# Fitting antibody loops to a DUF3303 protein

How do you grip a surface that mixes long, charged side chains with nonpolar patches and exposed backbone? Burying a polar group costs it its water, so a binder must supply hydrogen-bond partners as well as a matching shape. That is the problem posed by our target, a DUF3303 domain-containing protein from a Flavobacteriaceae bacterium. Every structure and every effect on binding here comes from computation, not experiment.

The target sequence: MESVKMIWDFYGPNAEAIAKHHEKHVGEFAISECLETVTTGTSKIVDGHYMAFMIVPNEQVMHLREILKPHRGQRYFPEN

The starting antibody Fv: VH: EVQLVESGGGLVQPGGSLRLSCAASGFTVSDYEMHWVRQAPGQGLEWVAYIFTLFDSTSYADSVKGRFTISADTSKNTAYLQMNSLRAEDTAVYYCARLRVYDGSGDYPGGLAYWGQGTLVTVSS VL: DIQMTQSPSSLSASVGDRVTITCRASQSIYLPVAWYQQKPGKAPKLLIYSNSNLQSGVPSRFSGSRSGTDFTLTISSLQPEDFATYYCQQDGGGGRGYTFGQGTKVEIK

Computed backbone of the complex, before any changes:
């Protein structure tokens, strides 16, 4: 399925911890809304810059963007 | 196999308008951030704008906000830069560029890895 | 409102020299930096992304790093094909835009 990674960026010495907290928040939202096809995670960009993300189907992007207010998005290409 | 070819540059008077095209091959334009970067004669690189259509996102440099509009047409696999209210300082070679390959589930792709050869815009009386 | 101050604006060097080019971030040290090489009449070529990652096909004599507010590109042993202009670029993230440094011209001594 075609998907977009919705991204929240966090900066500073506590960026990893803040990103993990945000991931938990959006993951709980996904469970409470019964979003079957989403995946959440975190990743390091560079020292002091982490992202939290939610991978969502293309058709849900505009709806979830308005609710969750991600900072940006990228096309997600699943690994084979 | 990724190729980007800019076109639409030329000579235009101040206050005029021009539309640049960036024809892409080897990938689908809507899948990636597409960027415009310009370089005035003898000067450095200046980022202009980007578009990522799947997230409905655009951003512009302060120097062009309100005057330039970036867009894309997936059916033609082409990105565009509409330039209005042109000024002499907009004279530059305009490059189209794409981000490098996304290579992991968590990694930020970073960097403009693919570039066209540029199209010259000259704004002169 | 991101600004990158690149130094020096030009330098002269000999083949085999170690060359270091610096960009200083005006606001955020946590935004990733990329480095590009440009030869006259050609499009820029990506060398380094995310501060220190070498782009595929780029020789290992090129490296990037950050220390405090300074981002550096290093060429460990300058080769004849390395005489070019180099640019840093900081990615603003979250739709905040992108900013290039003003460039460093590396010339033959």
């Amino acid at each position: 399925m075609e998907s977009v990674k919705m991204i929240w960026d966090f900066y500073g010495p506590n960026a990893e911890a803040i990103a993990k907290h945000h991931e938990k928040h959006v993951g709980e939202f996904a469970i409470s809304e019964c979003l079957e096809t989403v995946t959440t995670g975190t990743s390091k960009i560079v020292d002091g810059h982490y992202m939290a993300f939610m991978i969502v189907p293309n058709e849900q992007v505009m709806h979830l963007r308005e609710i969750l207010k991600p900072h940006r998005g990228q096309r997600y290409f699943p690994e084979n | 196999e990724v190729q980007l070819v800019e076109s639409g540059g030329g000579l235009v008077q101040p206050g005029g308008s021009l539309r640049l095209s960036c024809a892409a091959s080897g990938f689908t334009v809507s899948d990636y951030e597409m960027h415009w970067v310009r370089q005035a004669p003898g000067q450095g690189l200046e980022w202009v704008a980007y578009i990522f259509t799947l997230f409905d996102s655009t951003s512009y440099a302060d120097s062009v906000k309100g005057r330039f509009t970036i867009s894309a047409d997936t059916s033609k696999n082409t990105a565009y830069l509409q330039m209005n209210s042109l000024r002499a300082e907009d004279t530059a070679v305009y490059y189209c560029a794409r981000l490098r390959v996304y290579d992991g589930s968590g990694d930020y792709p970073g960097g403009l890895a693919y570039w066209g050869q540029g199209t010259l815009v000259t704004v002169s009386s | 409102d991101i600004q990158m101050t690149q130094s020096p604006s030009s330098l002269s060097a000999s083949v085999g020299d170690r060359v270091t080019i610096t960009c200083r971030a005006s606001q955020s040290i946590y935004l990733p930096v990329a480095w590009y090489q440009q030869k006259p009449g050609k499009a820029p070529k990506l060398l380094i992304y995310s501060n220190s990652n070498l782009q595929s096909g780029v020789p290992s004599r090129f490296s990037g790093s950050r220390s405090g507010t300074d981002f550096t590109l290093t060429i460990s042993s300058l080769q004849p094909e390395d005489f070019a202009t180099y640019y840093c670029q900081q990615d603003g993230g979250g739709g905040r835009g992108y900013t290039f440094g003003q460039g460093t011209k590396v010339e033959i001594k």

Numbering runs sequentially along each chain, without an antibody scheme. Binder residues are marked heavy or light. Each round mutates the parent sequence, the best design so far.

## Round 1

Problem: True or false: heavy F55L with heavy S57Y would boost affinity.

Solution: True, predicted affinity goes up. In CDR-H2, heavy Leu55 covers less of the target than phenylalanine does, but keeps Arg65 and Arg72. Where serine has no steady contact, heavy Tyr57 lies against target Arg65, Pro70, His71 and Arg72 and hydrogen-bonds to Pro70's backbone. That gain plausibly outweighs the loss. Both mutations enter the parent sequence.

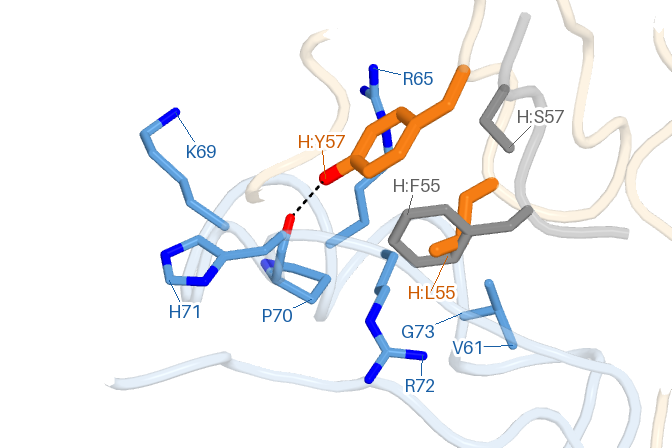
Heavy F55L and S57Y near target Arg65, Pro70 and Arg72, with old side chains gray, new ones orange and target residues blue. The close-ups each come from a single predicted structure, whose polar contacts are dashed; some don't hold up in repeat predictions, and the text doesn't count them.

## Round 2

Problem: Does light S50G with light N51Q weaken binding?

Solution: Yes, the prediction says it does. Both CDR-L2 positions only graze target Val46. Light Gln51 loses even that, and light Pro32 leaves target His49, so the cost may be indirect. The parent sequence stands.

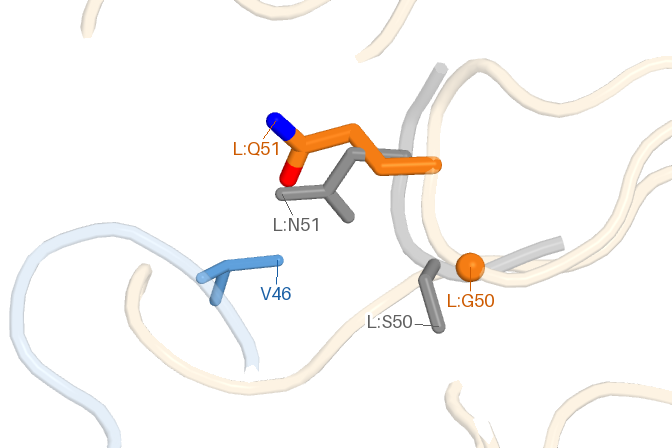
Light S50G and N51Q beside target Val46.

## Round 3

Problem: What do heavy L55E and Y108L do to the strength of the complex?

Solution: They weaken it greatly in the model, which finds no reliable binding arrangement. In the parent, heavy Leu55 meets target Arg65 and Arg72, while heavy Tyr108 meets Ile45, His49 and Arg72. Nearby arginines may not repay burying a glutamate, and leucine lacks tyrosine's broad ring. We keep neither.

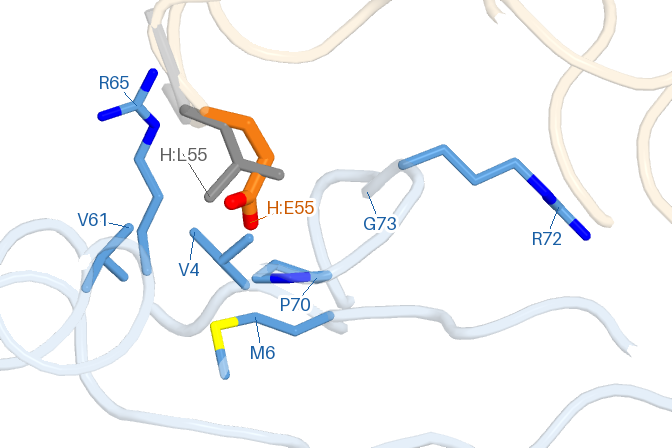
Heavy L55E, laid onto the parent's pose, near target Val61, Arg65 and Arg72.

## Round 4

Problem: What happens to binding if we go with heavy Y32K and light S50G?

Solution: Predicted binding gets far weaker, with no trustworthy pose, and we drop both. Light S50G still allows a pose in round 2, so suspicion falls on removing heavy Tyr32, an aromatic partner for target Phe77.

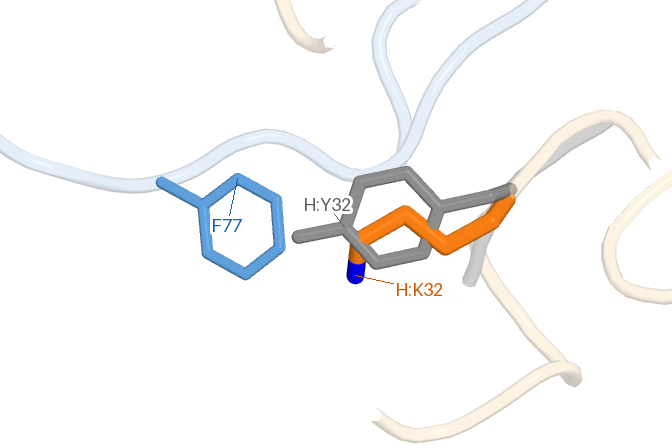
Heavy Y32K, overlaid on the parent's pose, beside target Phe77.

## Round 5

Problem: Is the heavy D31W, F52Y variant an improvement?

Solution: No, it is a predicted regression. Heavy Trp31 still touches target Arg75 but cannot form aspartate's salt bridge. Heavy Tyr52 trades packing against target Gln74 for a hydrogen bond to its backbone. New polar contacts elsewhere apparently fail to compensate, and the parent stays.

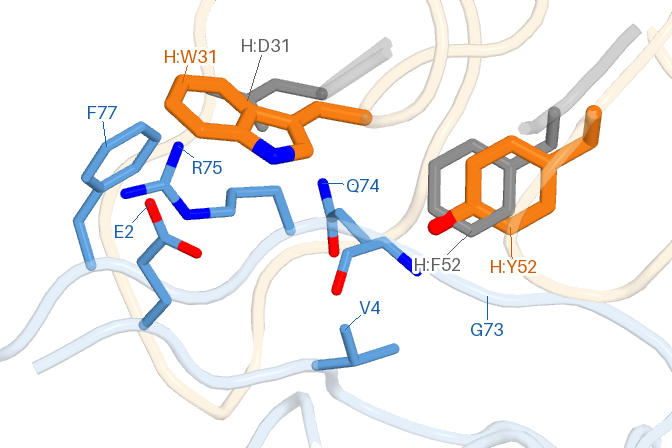
Heavy D31W and F52Y near target Gln74, Arg75 and Phe77.

## Round 6

Problem: True or false: heavy D103W with heavy G106F would raise affinity.

Solution: False; computed affinity falls steeply, and the binder's placement becomes uncertain. In the parent's CDR-H3, heavy Asp103 brushes target Phe77 and heavy Gly106 hydrogen-bonds through its backbone to Ser43. Two bulky rings may crowd or reshape this loop. Both are discarded.

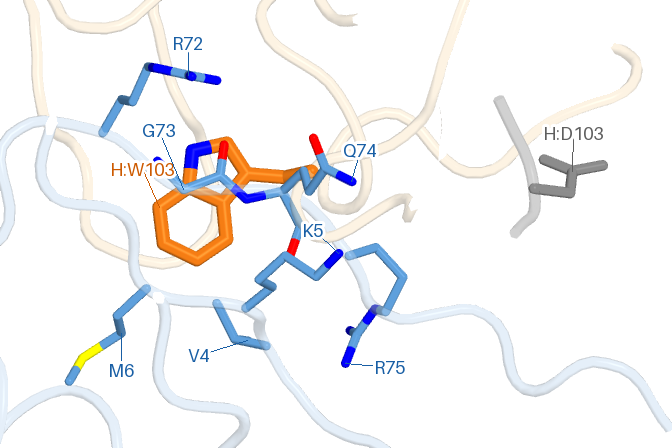
Heavy D103W, placed on the parent's pose, near target Lys5, Gln74 and Arg75.

## Round 7

Problem: Does heavy Y102F with heavy G106S weaken binding?

Solution: No, it strengthens modelled binding. Neither ring at heavy 102 has a steady contact, and heavy Ser106 keeps the backbone bond to target Ser43. The gains are next door: heavy Gly104 pairs backbones with target Phe77, and heavy Ser105 engages Lys5 and Phe53. Perhaps the loop settles into a better shape. Both carry forward.

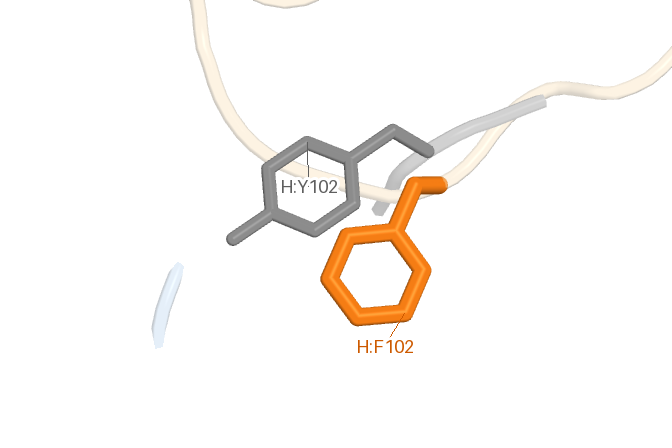
Heavy Y102F, with no target residue close enough to draw.

## Round 8

Problem: What do heavy D107N and light Y30S do to the complex's strength?

Solution: They sharply reduce its predicted strength. Light Tyr30 spreads across target Tyr11, Gly12, Pro13 and Gly48; serine keeps only Gly48 and adds a bond to Asp47's backbone. Heavy Asn107 swaps a backbone bond to target Lys5 for contact with Met51, and neighboring bonds disappear. Either mutation could be responsible, and neither stays.

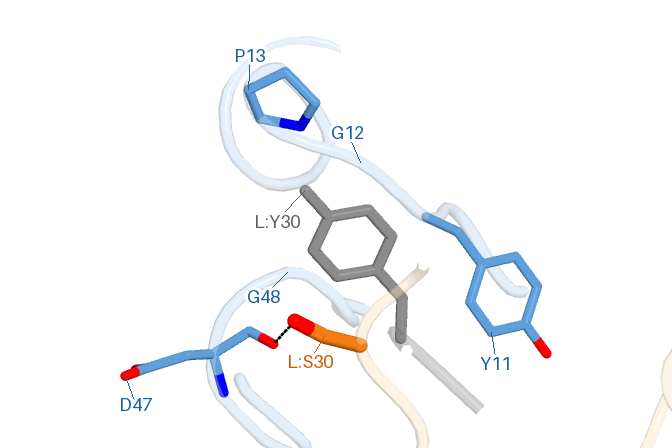
Light Y30S near target Tyr11, Pro13 and Asp47.

## Round 9

Problem: What happens to binding with heavy L54V and L99M?

Solution: It is predicted to weaken. Heavy Leu54 spans target Val4 and Arg75, whereas the shorter valine reaches only Val4. Heavy Met99 loses leucine's marginal contact with target Arg72. Reduced packing is a reasonable explanation, and the parent is unchanged.

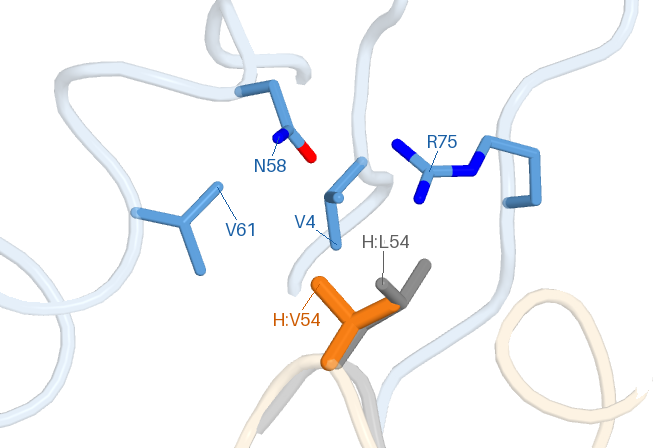
Heavy L54V near target Val4 and Arg75.

## Round 10

Problem: Does the heavy D31W, Y57H variant improve binding?

Solution: No, computed binding regresses. Heavy Trp31 adds contacts with target Glu2 and Phe77 but again forfeits the Arg75 salt bridge. Heavy His57 keeps the bond to target Pro70 while losing both arginines. Added surface seemingly cannot replace these partnerships, so we retain the parent.

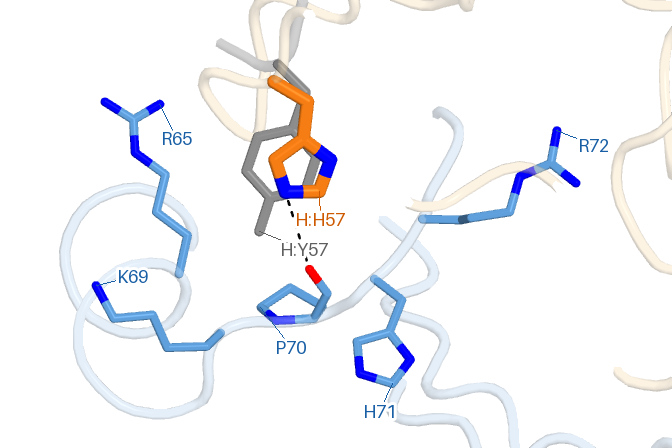
Heavy Y57H near target Arg65, Pro70 and His71.

## Round 11

Problem: True or false: heavy F52Y with heavy Y57D would boost affinity.

Solution: False; expected affinity drops heavily, and no dependable pose emerges. Heavy Tyr52 permits a pose in round 5, making heavy Asp57 the likelier cause. Its charge complements target Arg65 and Arg72, but it lacks the ring that lies against them. Neither is kept.

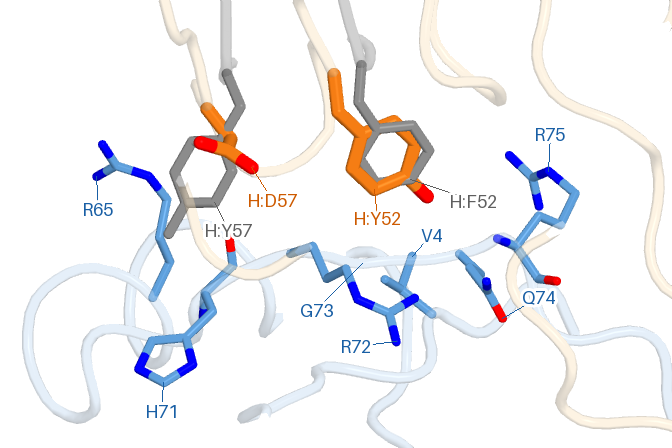
Heavy F52Y and Y57D with target Arg65, Arg72 and Gln74.

## Round 12

Problem: Does heavy L54R with heavy L55W weaken binding?

Solution: Yes, severely in the prediction, which cannot settle on a complex. The parent's two leucines nestle against target Val4, Met6 and three arginines. Another positive charge may be repelled, and tryptophan may not fit. The leucines remain.

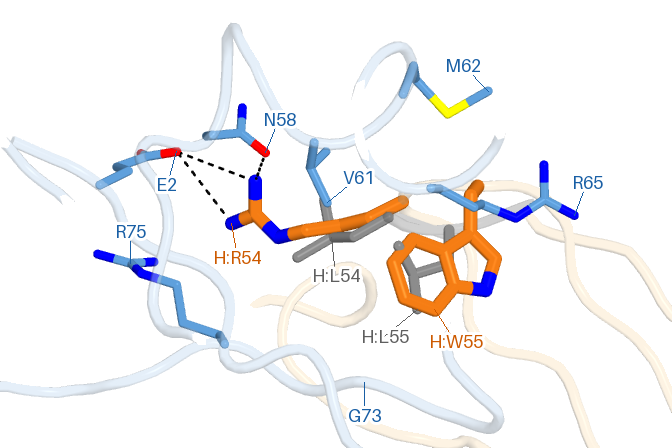
Heavy L54R and L55W with target Val61, Arg65 and Arg75.

## Round 13

Problem: What do heavy L55F and G104Y do to the strength of the complex?

Solution: They are predicted to weaken it greatly, leaving no convincing pose. The starting design accommodates heavy Phe55, so look to heavy Gly104. Its backbone pairing with target Phe77 may need glycine's small size or flexibility. We discard both.

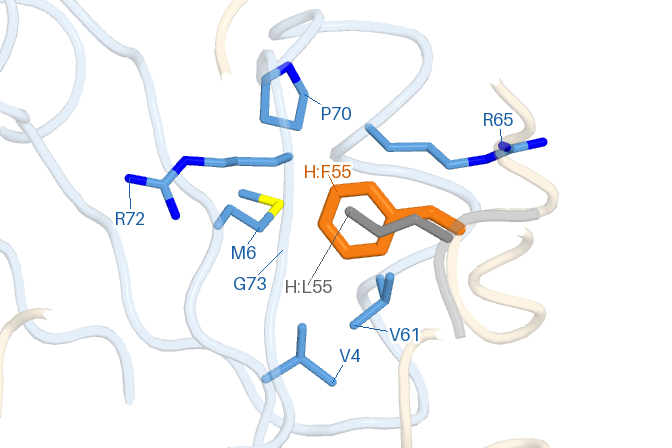
Heavy L55F with target Met6, Val61 and Arg65.

## Round 14

Problem: What happens if we go with heavy D56E and S106A?

Solution: Nothing really; modelled binding is roughly unchanged. The longer heavy Glu56 rests against target Met62, which aspartate only skims. Heavy Ala106 preserves the backbone bond to target Ser43, suggesting that serine's hydroxyl is dispensable. The parent stands.

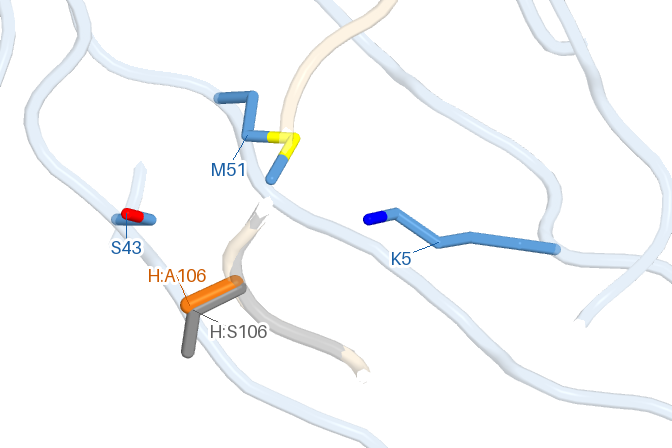
Heavy S106A near target Lys5, Ser43 and Met51.

## Round 15

Problem: Is the heavy D56E, Y57V variant an improvement?

Solution: No, it is a large predicted regression. Heavy Glu56 gains a salt bridge to target Arg65 but approaches the like-charged Glu66. Heavy Val57 loses tyrosine's packing and hydrogen bond. Since D56E appears tolerated in round 14, the missing ring probably matters more. Neither carries forward.

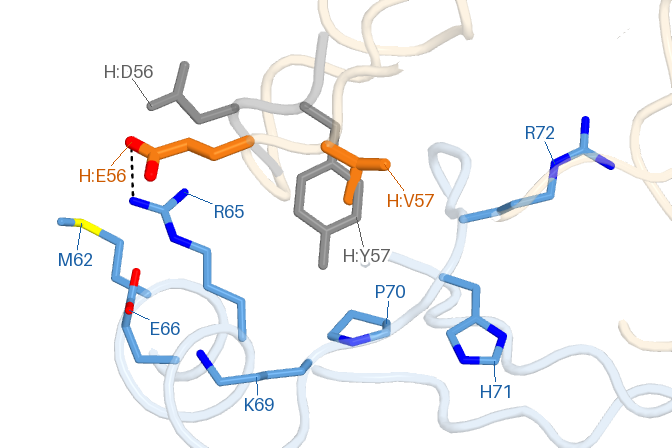
Heavy D56E and Y57V near target Arg65, Glu66 and Pro70.

## Round 16

Problem: True or false: heavy S106G with light Y30S would raise affinity.

Solution: False; predicted affinity plunges. Light Ser30 again abandons target Tyr11, Gly12 and Pro13, while heavy Gly106 loses the Ser43 bond. Earlier parents make that bond with glycine, so losing tyrosine seems the greater liability, though it is never tested alone. We keep the parent.

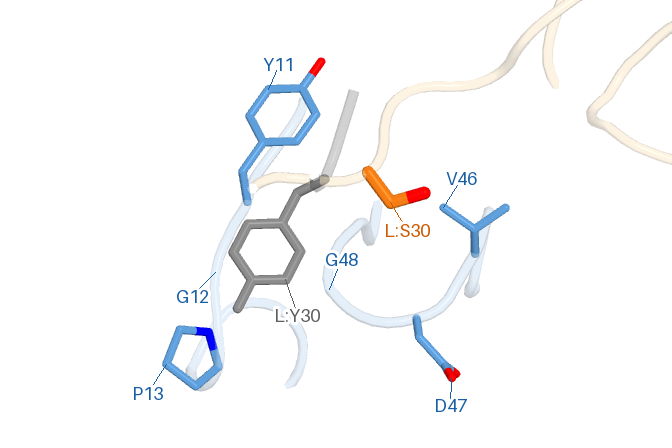
Light Y30S near target Tyr11, Val46 and Asp47.

## Round 17

Problem: Does heavy D103R with heavy G111A weaken binding?

Solution: No, computed binding strengthens. Heavy Asp103 sits against target Glu79, acid beside acid. Arginine instead lies on Phe77 and hydrogen-bonds to Pro78's backbone, plausibly a better match. Heavy 111 has no steady contact before or after, although alanine could influence loop shape. Both join the parent sequence.

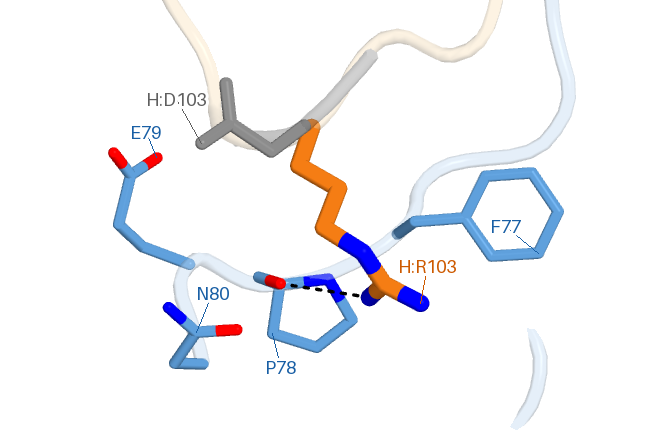
Heavy D103R near target Phe77, Pro78 and Glu79.

## Round 18

Problem: What do heavy D31Q and D107F do to the complex's strength?

Solution: They greatly weaken the modelled complex. Heavy Gln31 replaces the target Arg75 salt bridge with hydrogen bonds. Heavy Phe107 gains packing against target Ile7, Ile45, Met51 and Arg72 but loses the backbone bond to Lys5, and heavy Glu33 loses its Arg72 salt bridge. Removing two acids probably suits this basic patch poorly. Neither is adopted.

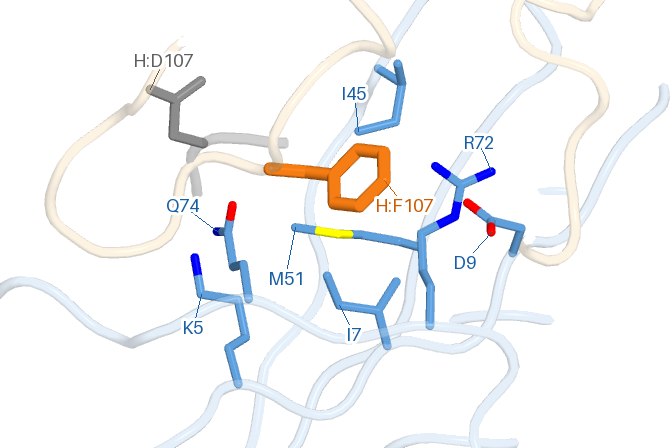
Heavy D107F near target Lys5, Ile7, Met51 and Arg72.

## What this target wants

The best design comes from round 17 and is predicted to bind far better than the start. It carries heavy F55L, S57Y, Y102F, D103R, G106S and G111A.

Its sequence: VH: EVQLVESGGGLVQPGGSLRLSCAASGFTVSDYEMHWVRQAPGQGLEWVAYIFTLLDYTSYADSVKGRFTISADTSKNTAYLQMNSLRAEDTAVYYCARLRVFRGSSDYPGALAYWGQGTLVTVSS VL: DIQMTQSPSSLSASVGDRVTITCRASQSIYLPVAWYQQKPGKAPKLLIYSNSNLQSGVPSRFSGSRSGTDFTLTISSLQPEDFATYYCQQDGGGGRGYTFGQGTKVEIK

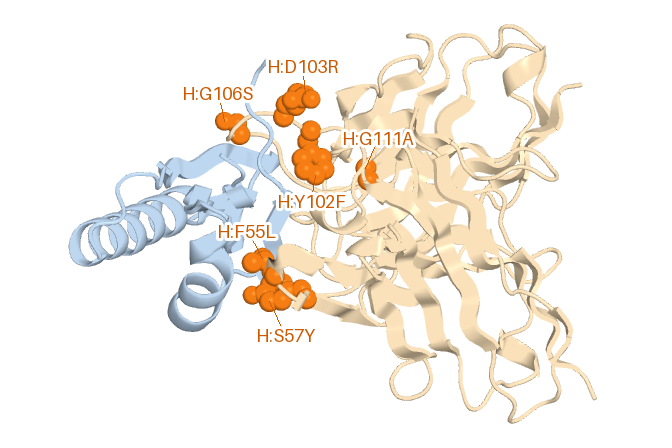
The final complex, with the target pale blue, the binder pale orange and changed side chains as orange spheres.

Because the mutations come in pairs, individual preferences remain inferences. The predictions favor aromatic rings at the broad contacts: heavy Tyr57 around target Pro70, heavy Tyr32 on Phe77, heavy Tyr108 across Ile7, Ile45 and Met51, and light Tyr30 on Tyr11. They favor heavy Asp31 opposite target Arg75, while heavy Glu33 and light Asp91 pair with Arg72.

They also favor leucines at heavy 54 and 55, arginine at heavy 103, glycine at heavy 104, serine or alanine at heavy 106 and aspartate at heavy 107, with the CDR-H3 backbone bonding to target Lys5, Ser43 and Phe77. They disfavor shrinking the contact tyrosines, neutralizing the interface acids, charging the CDR-H2 leucine positions and crowding the small CDR-H3 positions with rings.